# Substitutions in a minibinder against a Mucilaginibacter histidine kinase

The surface covered by the binder was a long, helical face of a histidine kinase from Mucilaginibacter. Leucine, isoleucine and other nonpolar side chains formed a strip along it, bordered by polar and charged residues. All structures and outcomes described here were computed, and none came from an experiment.

Target sequence: MTIDGAIRKKRYYDQLVFKARSEELAFIHSHEVRRHLSNIMGIIGLIKDADDRQTEFESSVSYLIASADNLNNAIVHISEKLDI

Starting minibinder, 78 residues: SEDQRERFRAIKSLISSSRRKQRRIRAKEGSSEDDDEEDEEIERLFDRAESMLDEILEIFEEGGSPRDIFAEFVAAAA

Structure prediction before any mutation:
């Protein structure tokens, strides 16, 4: 095996490992995005269906904001890891 | 109240911004048929979440009055 052949083989292997890791990260990311969206919709639903919406809003708004921030952070975090 | 409406608008803006970032990530990863189905499900969840935010904004506004929220948003952005 030539030195040039060894370099090409390593580049090919590195590409396969990178692709496999990228696919795993995308899978985990998709589950996190769905989880945070479901939480957000769940909290909005609790406020919408509450007997006293004013009271429920005040008790839940911090959770709603945190869930929206968690969604954004999850997306920003995976974007940084994939943008190598 | 206006404070409550502002918080819902901020949440909606954050979700919309997150959705645009999610679309960019999917564009960079390329596409496969399995990824396309998962992307469609995530898009449906974003659609539902944004629709629910629109509904609750109406509930916290003047009992279903016309949507003046865009005018207020534009004014606040200026």
């Amino acid at each position: 095996m030539t030195i040039d052949g060894a370099i090409r083989k390593k580049r090919y292997y590195d590409q396969l490992v990178f692709k496999a890791r990228s696919e795993e990260l995308a899978f985990i990311h998709s589950h996190e995005v769905r989880r945070h969206l479901s939480n957000i919709m769940g909290i909005i639903g609790l406020i919408k269906d509450a007997d006293d919406r004013q009271t429920e809003f005040e008790s839940s708004v911090s959770y709603l904001i945190a869930s929206a921030d968690n969604l954004n952070n999850a997306i920003v975090h995976i974007s940084e890891k994939l943008d190598i | 109240s206006e404070d409550q409406r502002e918080r819902f608008r901020a949440i909606k803006s954050l979700i919309s911004s997150s959705r645009r970032k999610q679309r960019r990530i999917r564009a960079k990863e390329g596409s496969s048929e399995d990824d396309d189905e998962e992307d469609e499900e995530i898009e449906r969840l974003f659609d539902r979440a944004e629709s629910m935010l629109d509904e609750i904004l109406e509930i916290f506004e003047e009992g279903g009055s016309p949507r003046d929220i865009f005018a207020e948003f534009v004014a606040a952005a200026a």

The binder laid two helices on this face. The first ran from target Phe57 past Leu64 and Asn72 to Leu82, and the second from target Ser30 past Leu37 and Met41 to Arg53. Each variant was built on and compared with the template, meaning the best design up to that point.

## Q4M+I11L

Q4M+I11L scored below the starting design, which remained the template. Binder Met4 still lay against target Gln54 and Phe57, but without the glutamine's hydrogen bond to Gln54. Binder Leu11 touched target Leu64 and no longer Ile65. Leucine branches farther from the backbone than isoleucine, a shape that may have fitted less well.

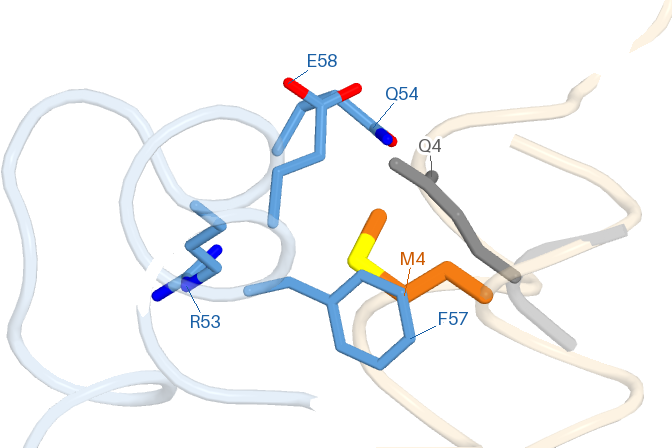
Q4M beside target Gln54 and Phe57, with the old side chain in gray, the new one in orange and target residues in blue. Dashes in these pictures mark polar contacts in a single prediction; a bond that most other predictions lack is treated as absent in the text.

## Q4I+S18W

Q4I+S18W brought a large predicted loss. Binder Ile4 gave up the hydrogen bond to target Gln54. Where the small Ser18 had met only target Leu71, tryptophan also reached Ala68, Asn72 and Ile75. Binder Leu14 and Ile15 lost their packing, however, suggesting that the bulky ring made its contacts at its neighbors' expense.

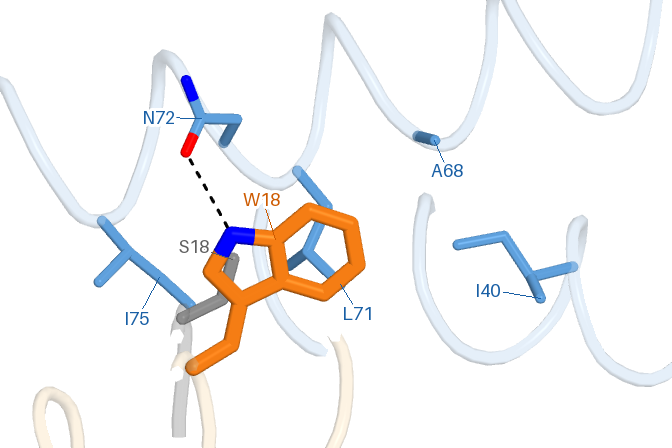
S18W among target Ala68, Leu71, Asn72 and Ile75.

## E41Y+F60W

Computed binding fell steeply with E41Y+F60W. In the template's second helix, Glu41 had rested on target Arg34, and Phe60 on target Ile47 and Arg53. Both replacements added bulk, but the variant could not be placed reliably on the target, so its contacts offered no explanation.

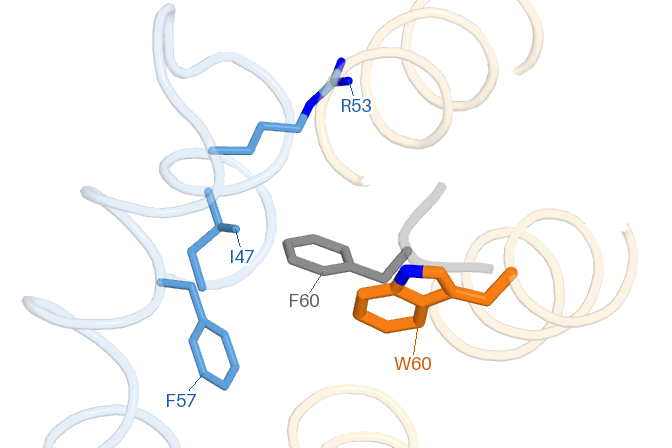
F60W near target Ile47, Arg53 and Phe57, with the variant overlaid on the template's pose.

## Q4M+F8L

Q4M+F8L was predicted to strengthen binding and became the template. Binder Met4 exchanged a hydrogen bond to target Gln54 for packing and stayed on Phe57. Binder Leu8 also kept target Phe57, though it lost Leu64. Flexible aliphatic side chains may have settled more comfortably around the target's aromatic ring, but neither substitution was tested alone.

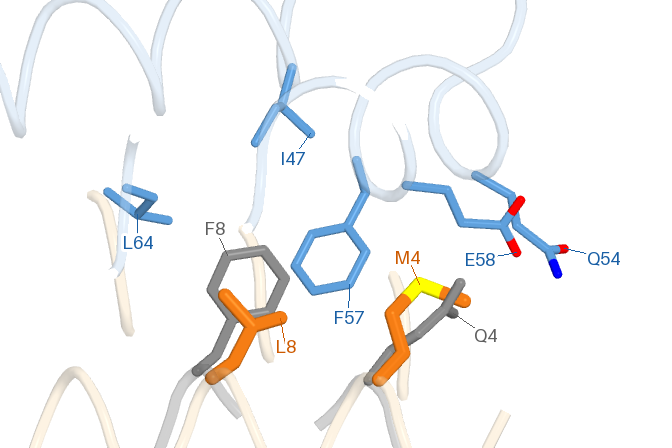
Q4M+F8L around target Gln54, Phe57 and Leu64.

## I11A+E41D

The I11A+E41D variant was predicted to bind more weakly than the new template. Binder Asp41 formed a salt bridge with target Arg34, which the glutamate had only grazed. Binder Ala11 kept target Leu64 but fell short of Ile65. The loss of nonpolar bulk may have outweighed the new charge pair.

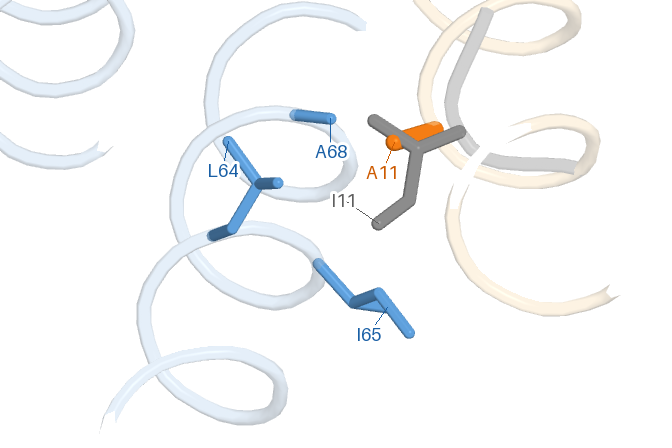
I11A facing target Leu64, Ile65 and Ala68.

## I56T+F60L

I56T+F60L left computed binding about level and was not kept. Binder Thr56 retained target Lys48 and binder Leu60 retained target Arg53, but both withdrew from target Ile47, and position 60 also left target Phe57. This end of the second helix apparently tolerated smaller side chains.

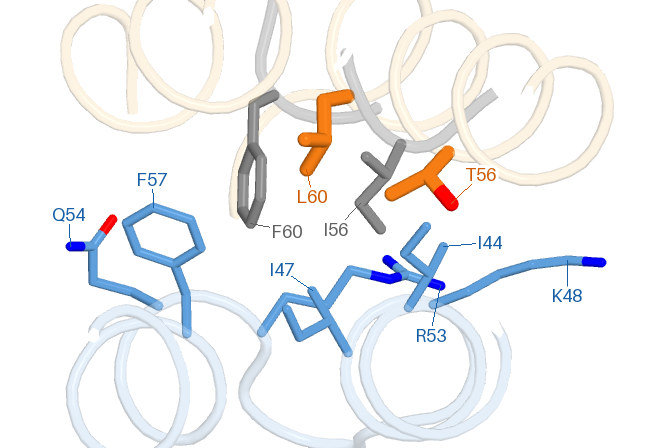
I56T+F60L near target Ile47, Lys48, Arg53 and Phe57.

## E38K+F60W

E38K+F60W scored far below the template. Binder Glu38 had made a hydrogen bond to target Ser30 and a salt bridge to Arg34. Lysine lost both and brought a positive charge near the arginine. Binder Trp60 held target Phe57 but left Ile47 and Arg53. The charge reversal, the larger ring or both could have been responsible.

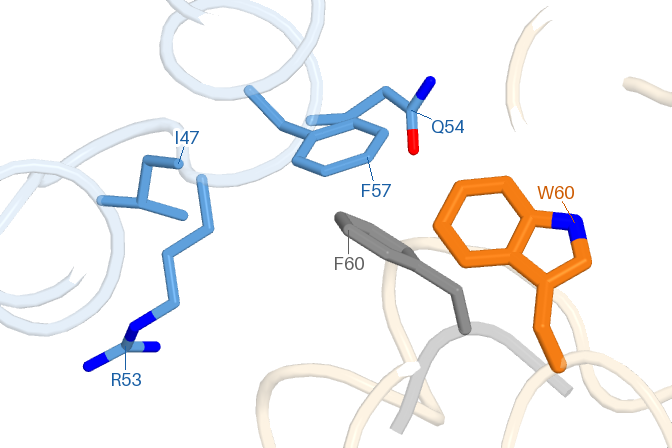
F60W with target Ile47, Arg53, Gln54 and Phe57.

## I11F+I42S

I11F+I42S was predicted to weaken binding greatly. Binder Ile11 had sat against target Leu64 and Ile65, and binder Ile42 against target Ser30 and Val33. No dependable arrangement emerged for the variant, so crowding at the first site and lost nonpolar cover at the second remained conjectures.

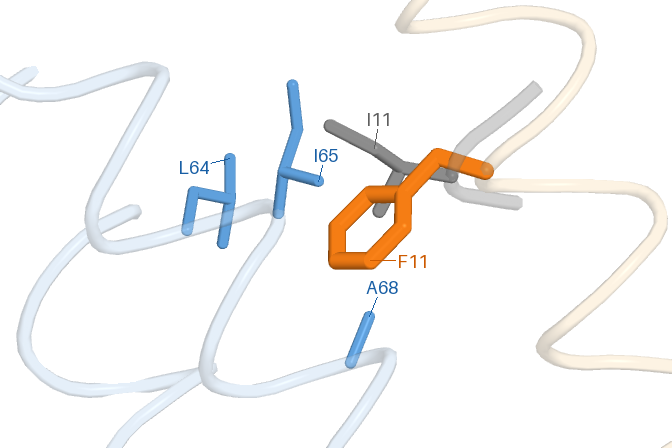
I11F superimposed on the template's pose, beside target Leu64, Ile65 and Ala68.

## Q22K+R26K

Q22K+R26K scored about the same as the template, which stayed in place. Binder Lys22 traded a hydrogen bond to target His29 for packing against Ile75, and binder Lys26 lost a glancing contact with target Ser30. The hydrogen bond seemed dispensable, or the new packing made up for it.

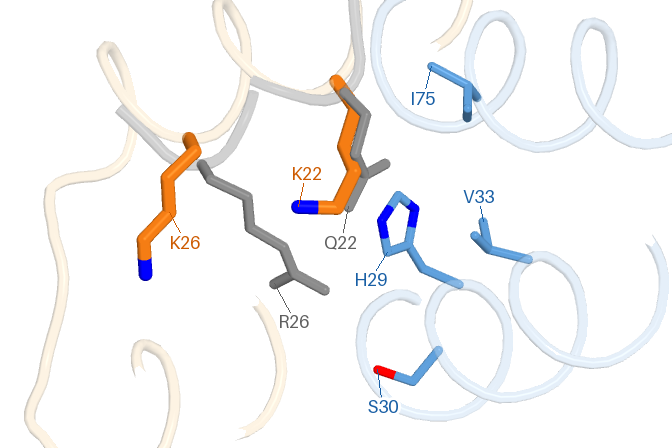
Q22K+R26K near target His29, Ser30 and Ile75.

## I15L+F46L

A large predicted loss followed I15L+F46L. Binder Leu15 only brushed target Ile40, where isoleucine had packed, and binder Leu46 kept target Leu37 but not Leu71. Both substitutions preserved nonpolar character, so the middle of the interface probably depended on side-chain shape and size too.

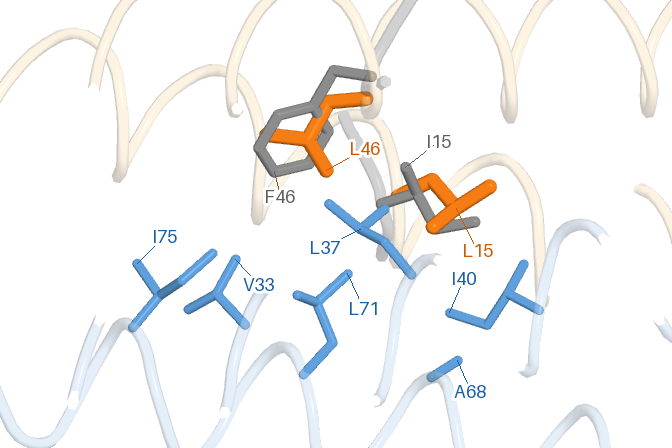
I15L+F46L among target Val33, Leu37, Ile40 and Leu71.

## I11M+F46G

With I11M+F46G, computed binding went down sharply. The variant's position on the target was too uncertain to assign contacts. Glycine removed the binder ring that had covered target Leu37 and Leu71, and it also tends to destabilize helices. Its effect could not be separated from that of the methionine.

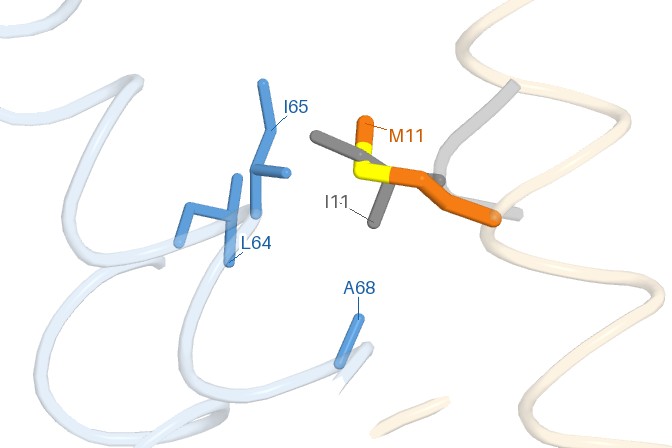
I11M next to target Leu64, Ile65 and Ala68.

## I11M+K21N

I11M+K21N was predicted to bind much more weakly. Binder Met11 shifted from target Ile65 to Ala68 while keeping Leu64. Binder Asn21 touched target Ile75 but lacked the lysine's hydrogen bond to Asn72. An unbranched chain at position 11 and the missing polar link may both have contributed.

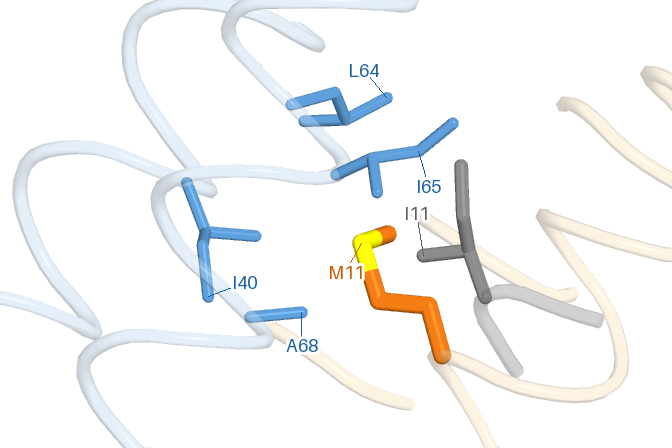
I11M with target Ile40, Leu64, Ile65 and Ala68.

## Q22E+A78Q

Q22E+A78Q made little difference to predicted binding and was not carried forward. Binder Glu22, similar in shape to glutamine, preserved the hydrogen bond to target His29. Position 78, at the binder's terminus, had no lasting contact with the target before or after.

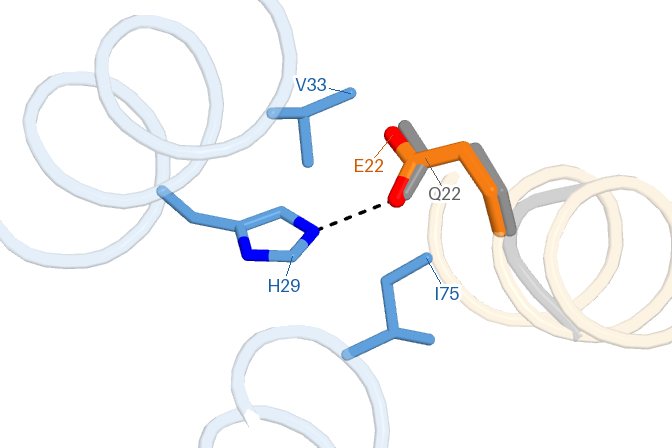
Q22E beside target His29, Val33 and Ile75.

## M4I+I11V

M4I+I11V scored level with the template and did not replace it. Binder Ile4 covered target Gln54 and Phe57 as methionine had. Binder Val11 kept target Leu64 and lost Ile65, so that contact did not appear essential. Valine shares isoleucine's branch at the beta carbon, which may have mattered more. A new salt bridge from binder Arg7 to target Glu58 could also have compensated, although binder Asp3 came near the same negative charge.

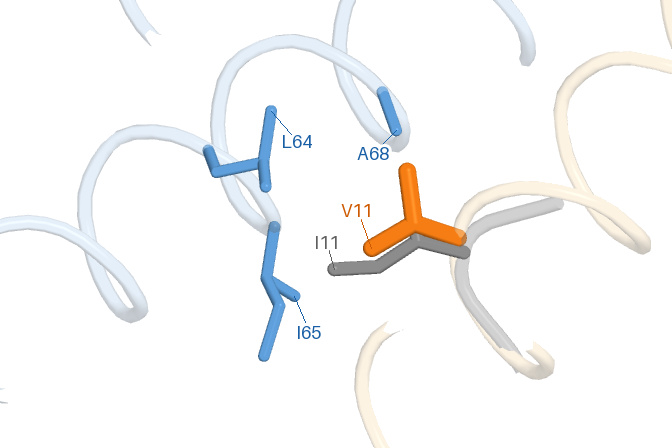
I11V opposite target Leu64, Ile65 and Ala68.

## I11L+K21R

I11L+K21R gave a predicted loss. Binder Leu11 again touched only target Leu64, while binder Arg21 lay on target Ile75 and Val76 instead of hydrogen bonding to Asn72. Binder Ile15 also came away from target Ile40. The result fitted a preference for beta branching at position 11, without isolating it.

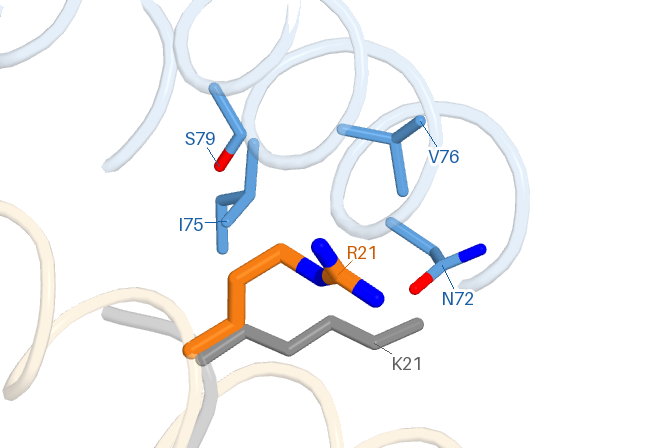
K21R near target Asn72, Ile75, Val76 and Ser79.

## Q22S+L53F

Computed binding went up with Q22S+L53F, and this variant became the template. Binder Ser22 maintained the hydrogen bond to target His29 with a shorter side chain. Binder Leu53 had touched only target Ile44, whereas phenylalanine spanned Ile40, Ile44 and Leu64. The ring plausibly filled the nonpolar strip better, though the serine may have shared in the gain, as binder Ile25 nearby picked up target His29 and Ile78.

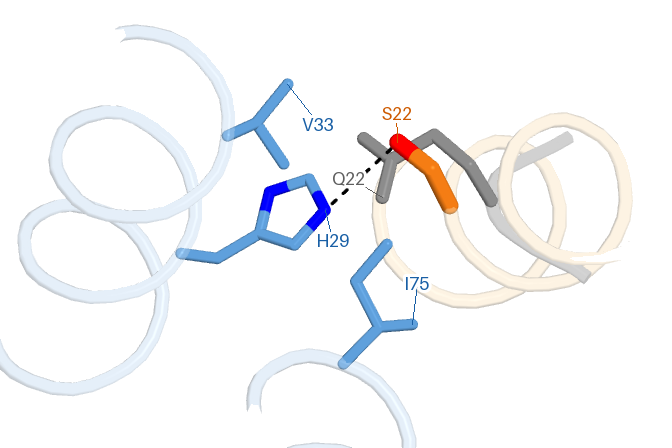
Q22S with target His29, Val33 and Ile75.

## L57D+R67E

Predicted binding was essentially unchanged by L57D+R67E, and the template was retained. Neither position in the binder's second helix engaged the target steadily in either design, which probably explained why the added negative charge mattered so little.

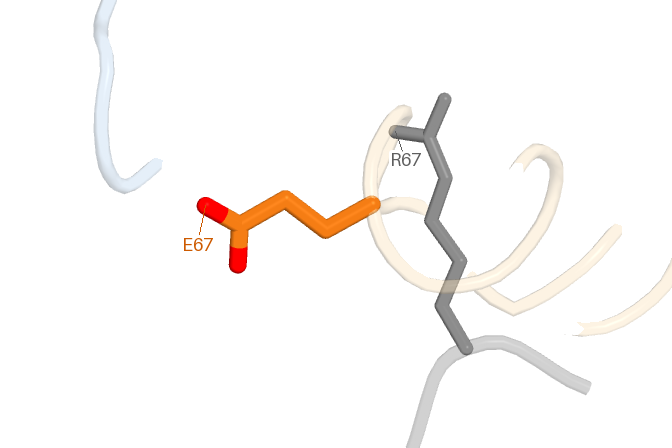
R67E, with the old binder overlaid on the new pose and no target residue near enough to draw.

## I25V+F46M

I25V+F46M was predicted to weaken binding. The shorter binder Val25 kept target His29 and Ser79 but lost Ile78 and Leu82. Binder Met46 kept target Leu37 but lost Val33. Binder Lys21 and Glu41 also lost their polar links to target Asn72 and Arg34, respectively. Thinner packing at either substituted site may have contributed.

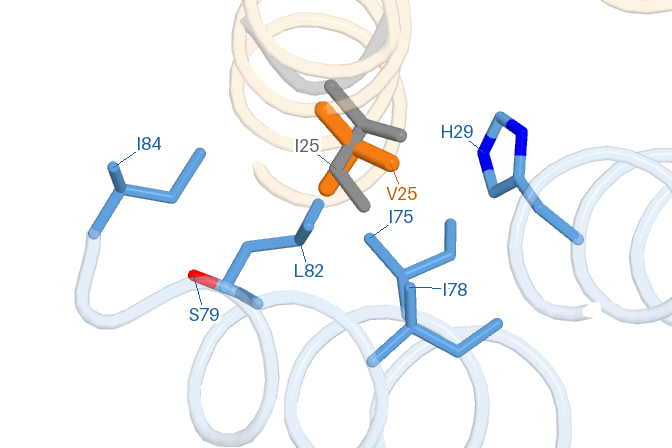
I25V among target His29, Ile78, Ser79 and Leu82.

## I11Y+S22K

I11Y+S22K scored far below the template, and no trustworthy model of the complex resulted. Lysine at binder position 22 had been tolerated in an earlier template. That made tyrosine the likelier cause, perhaps because its ring was too large for the space beside target Leu64 and Ile65.

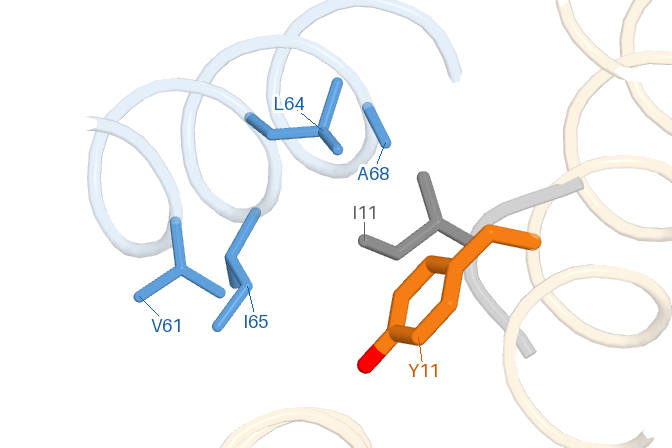
I11Y near target Val61, Leu64, Ile65 and Ala68.

## Q4M+F8L+Q22S+L53F

The best design overall carried Q4M+F8L+Q22S+L53F. It was predicted to bind far more tightly than the starting design, and its interface was modelled with confidence.

Final sequence: SEDMRERLRAIKSLISSSRRKSRRIRAKEGSSEDDDEEDEEIERLFDRAESMFDEILEIFEEGGSPRDIFAEFVAAAA

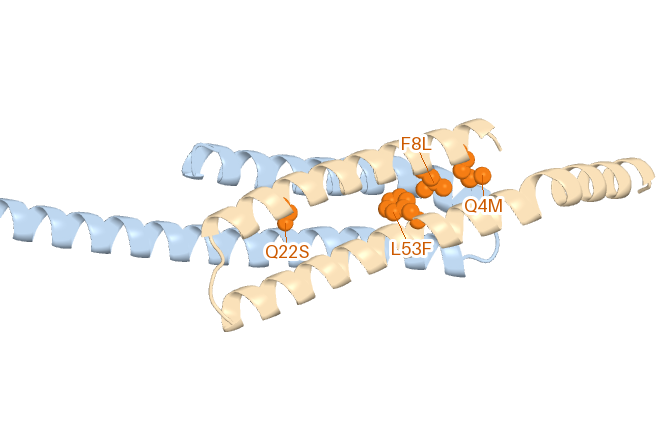
The final complex, with the target in pale blue, the binder in pale orange and the side chains of Q4M+F8L+Q22S+L53F as orange spheres.

## What the target wants from a binder

The predictions favored closely fitted nonpolar side chains along the central strip: binder Ile11 on target Leu64 and Ile65, binder Ile15 on target Ile40, binder Phe46 on target Val33 and Leu37, and binder Phe53 across target Ile40, Ile44 and Leu64. Toward the ends, they favored aliphatic residues at binder positions 4 and 8 against target Phe57, and isoleucine at 25 reaching target Ile78 and Leu82.

Along the polar border, the preferred design paired binder Glu38 and Glu41 with target Arg34, and binder Ser18 and Lys21 with target Asn72. Binder position 22 accepted several polar residues, and positions 57, 67 and 78 tolerated change.

The predictions argued against the tested alternatives to isoleucine or valine at binder position 11, tryptophan at 18 or 60, a positive charge at 38, and replacing Lys21 or Phe46. Because substitutions came in pairs, each preference was an inference, best supported at positions 11 and 46, where several variants agreed.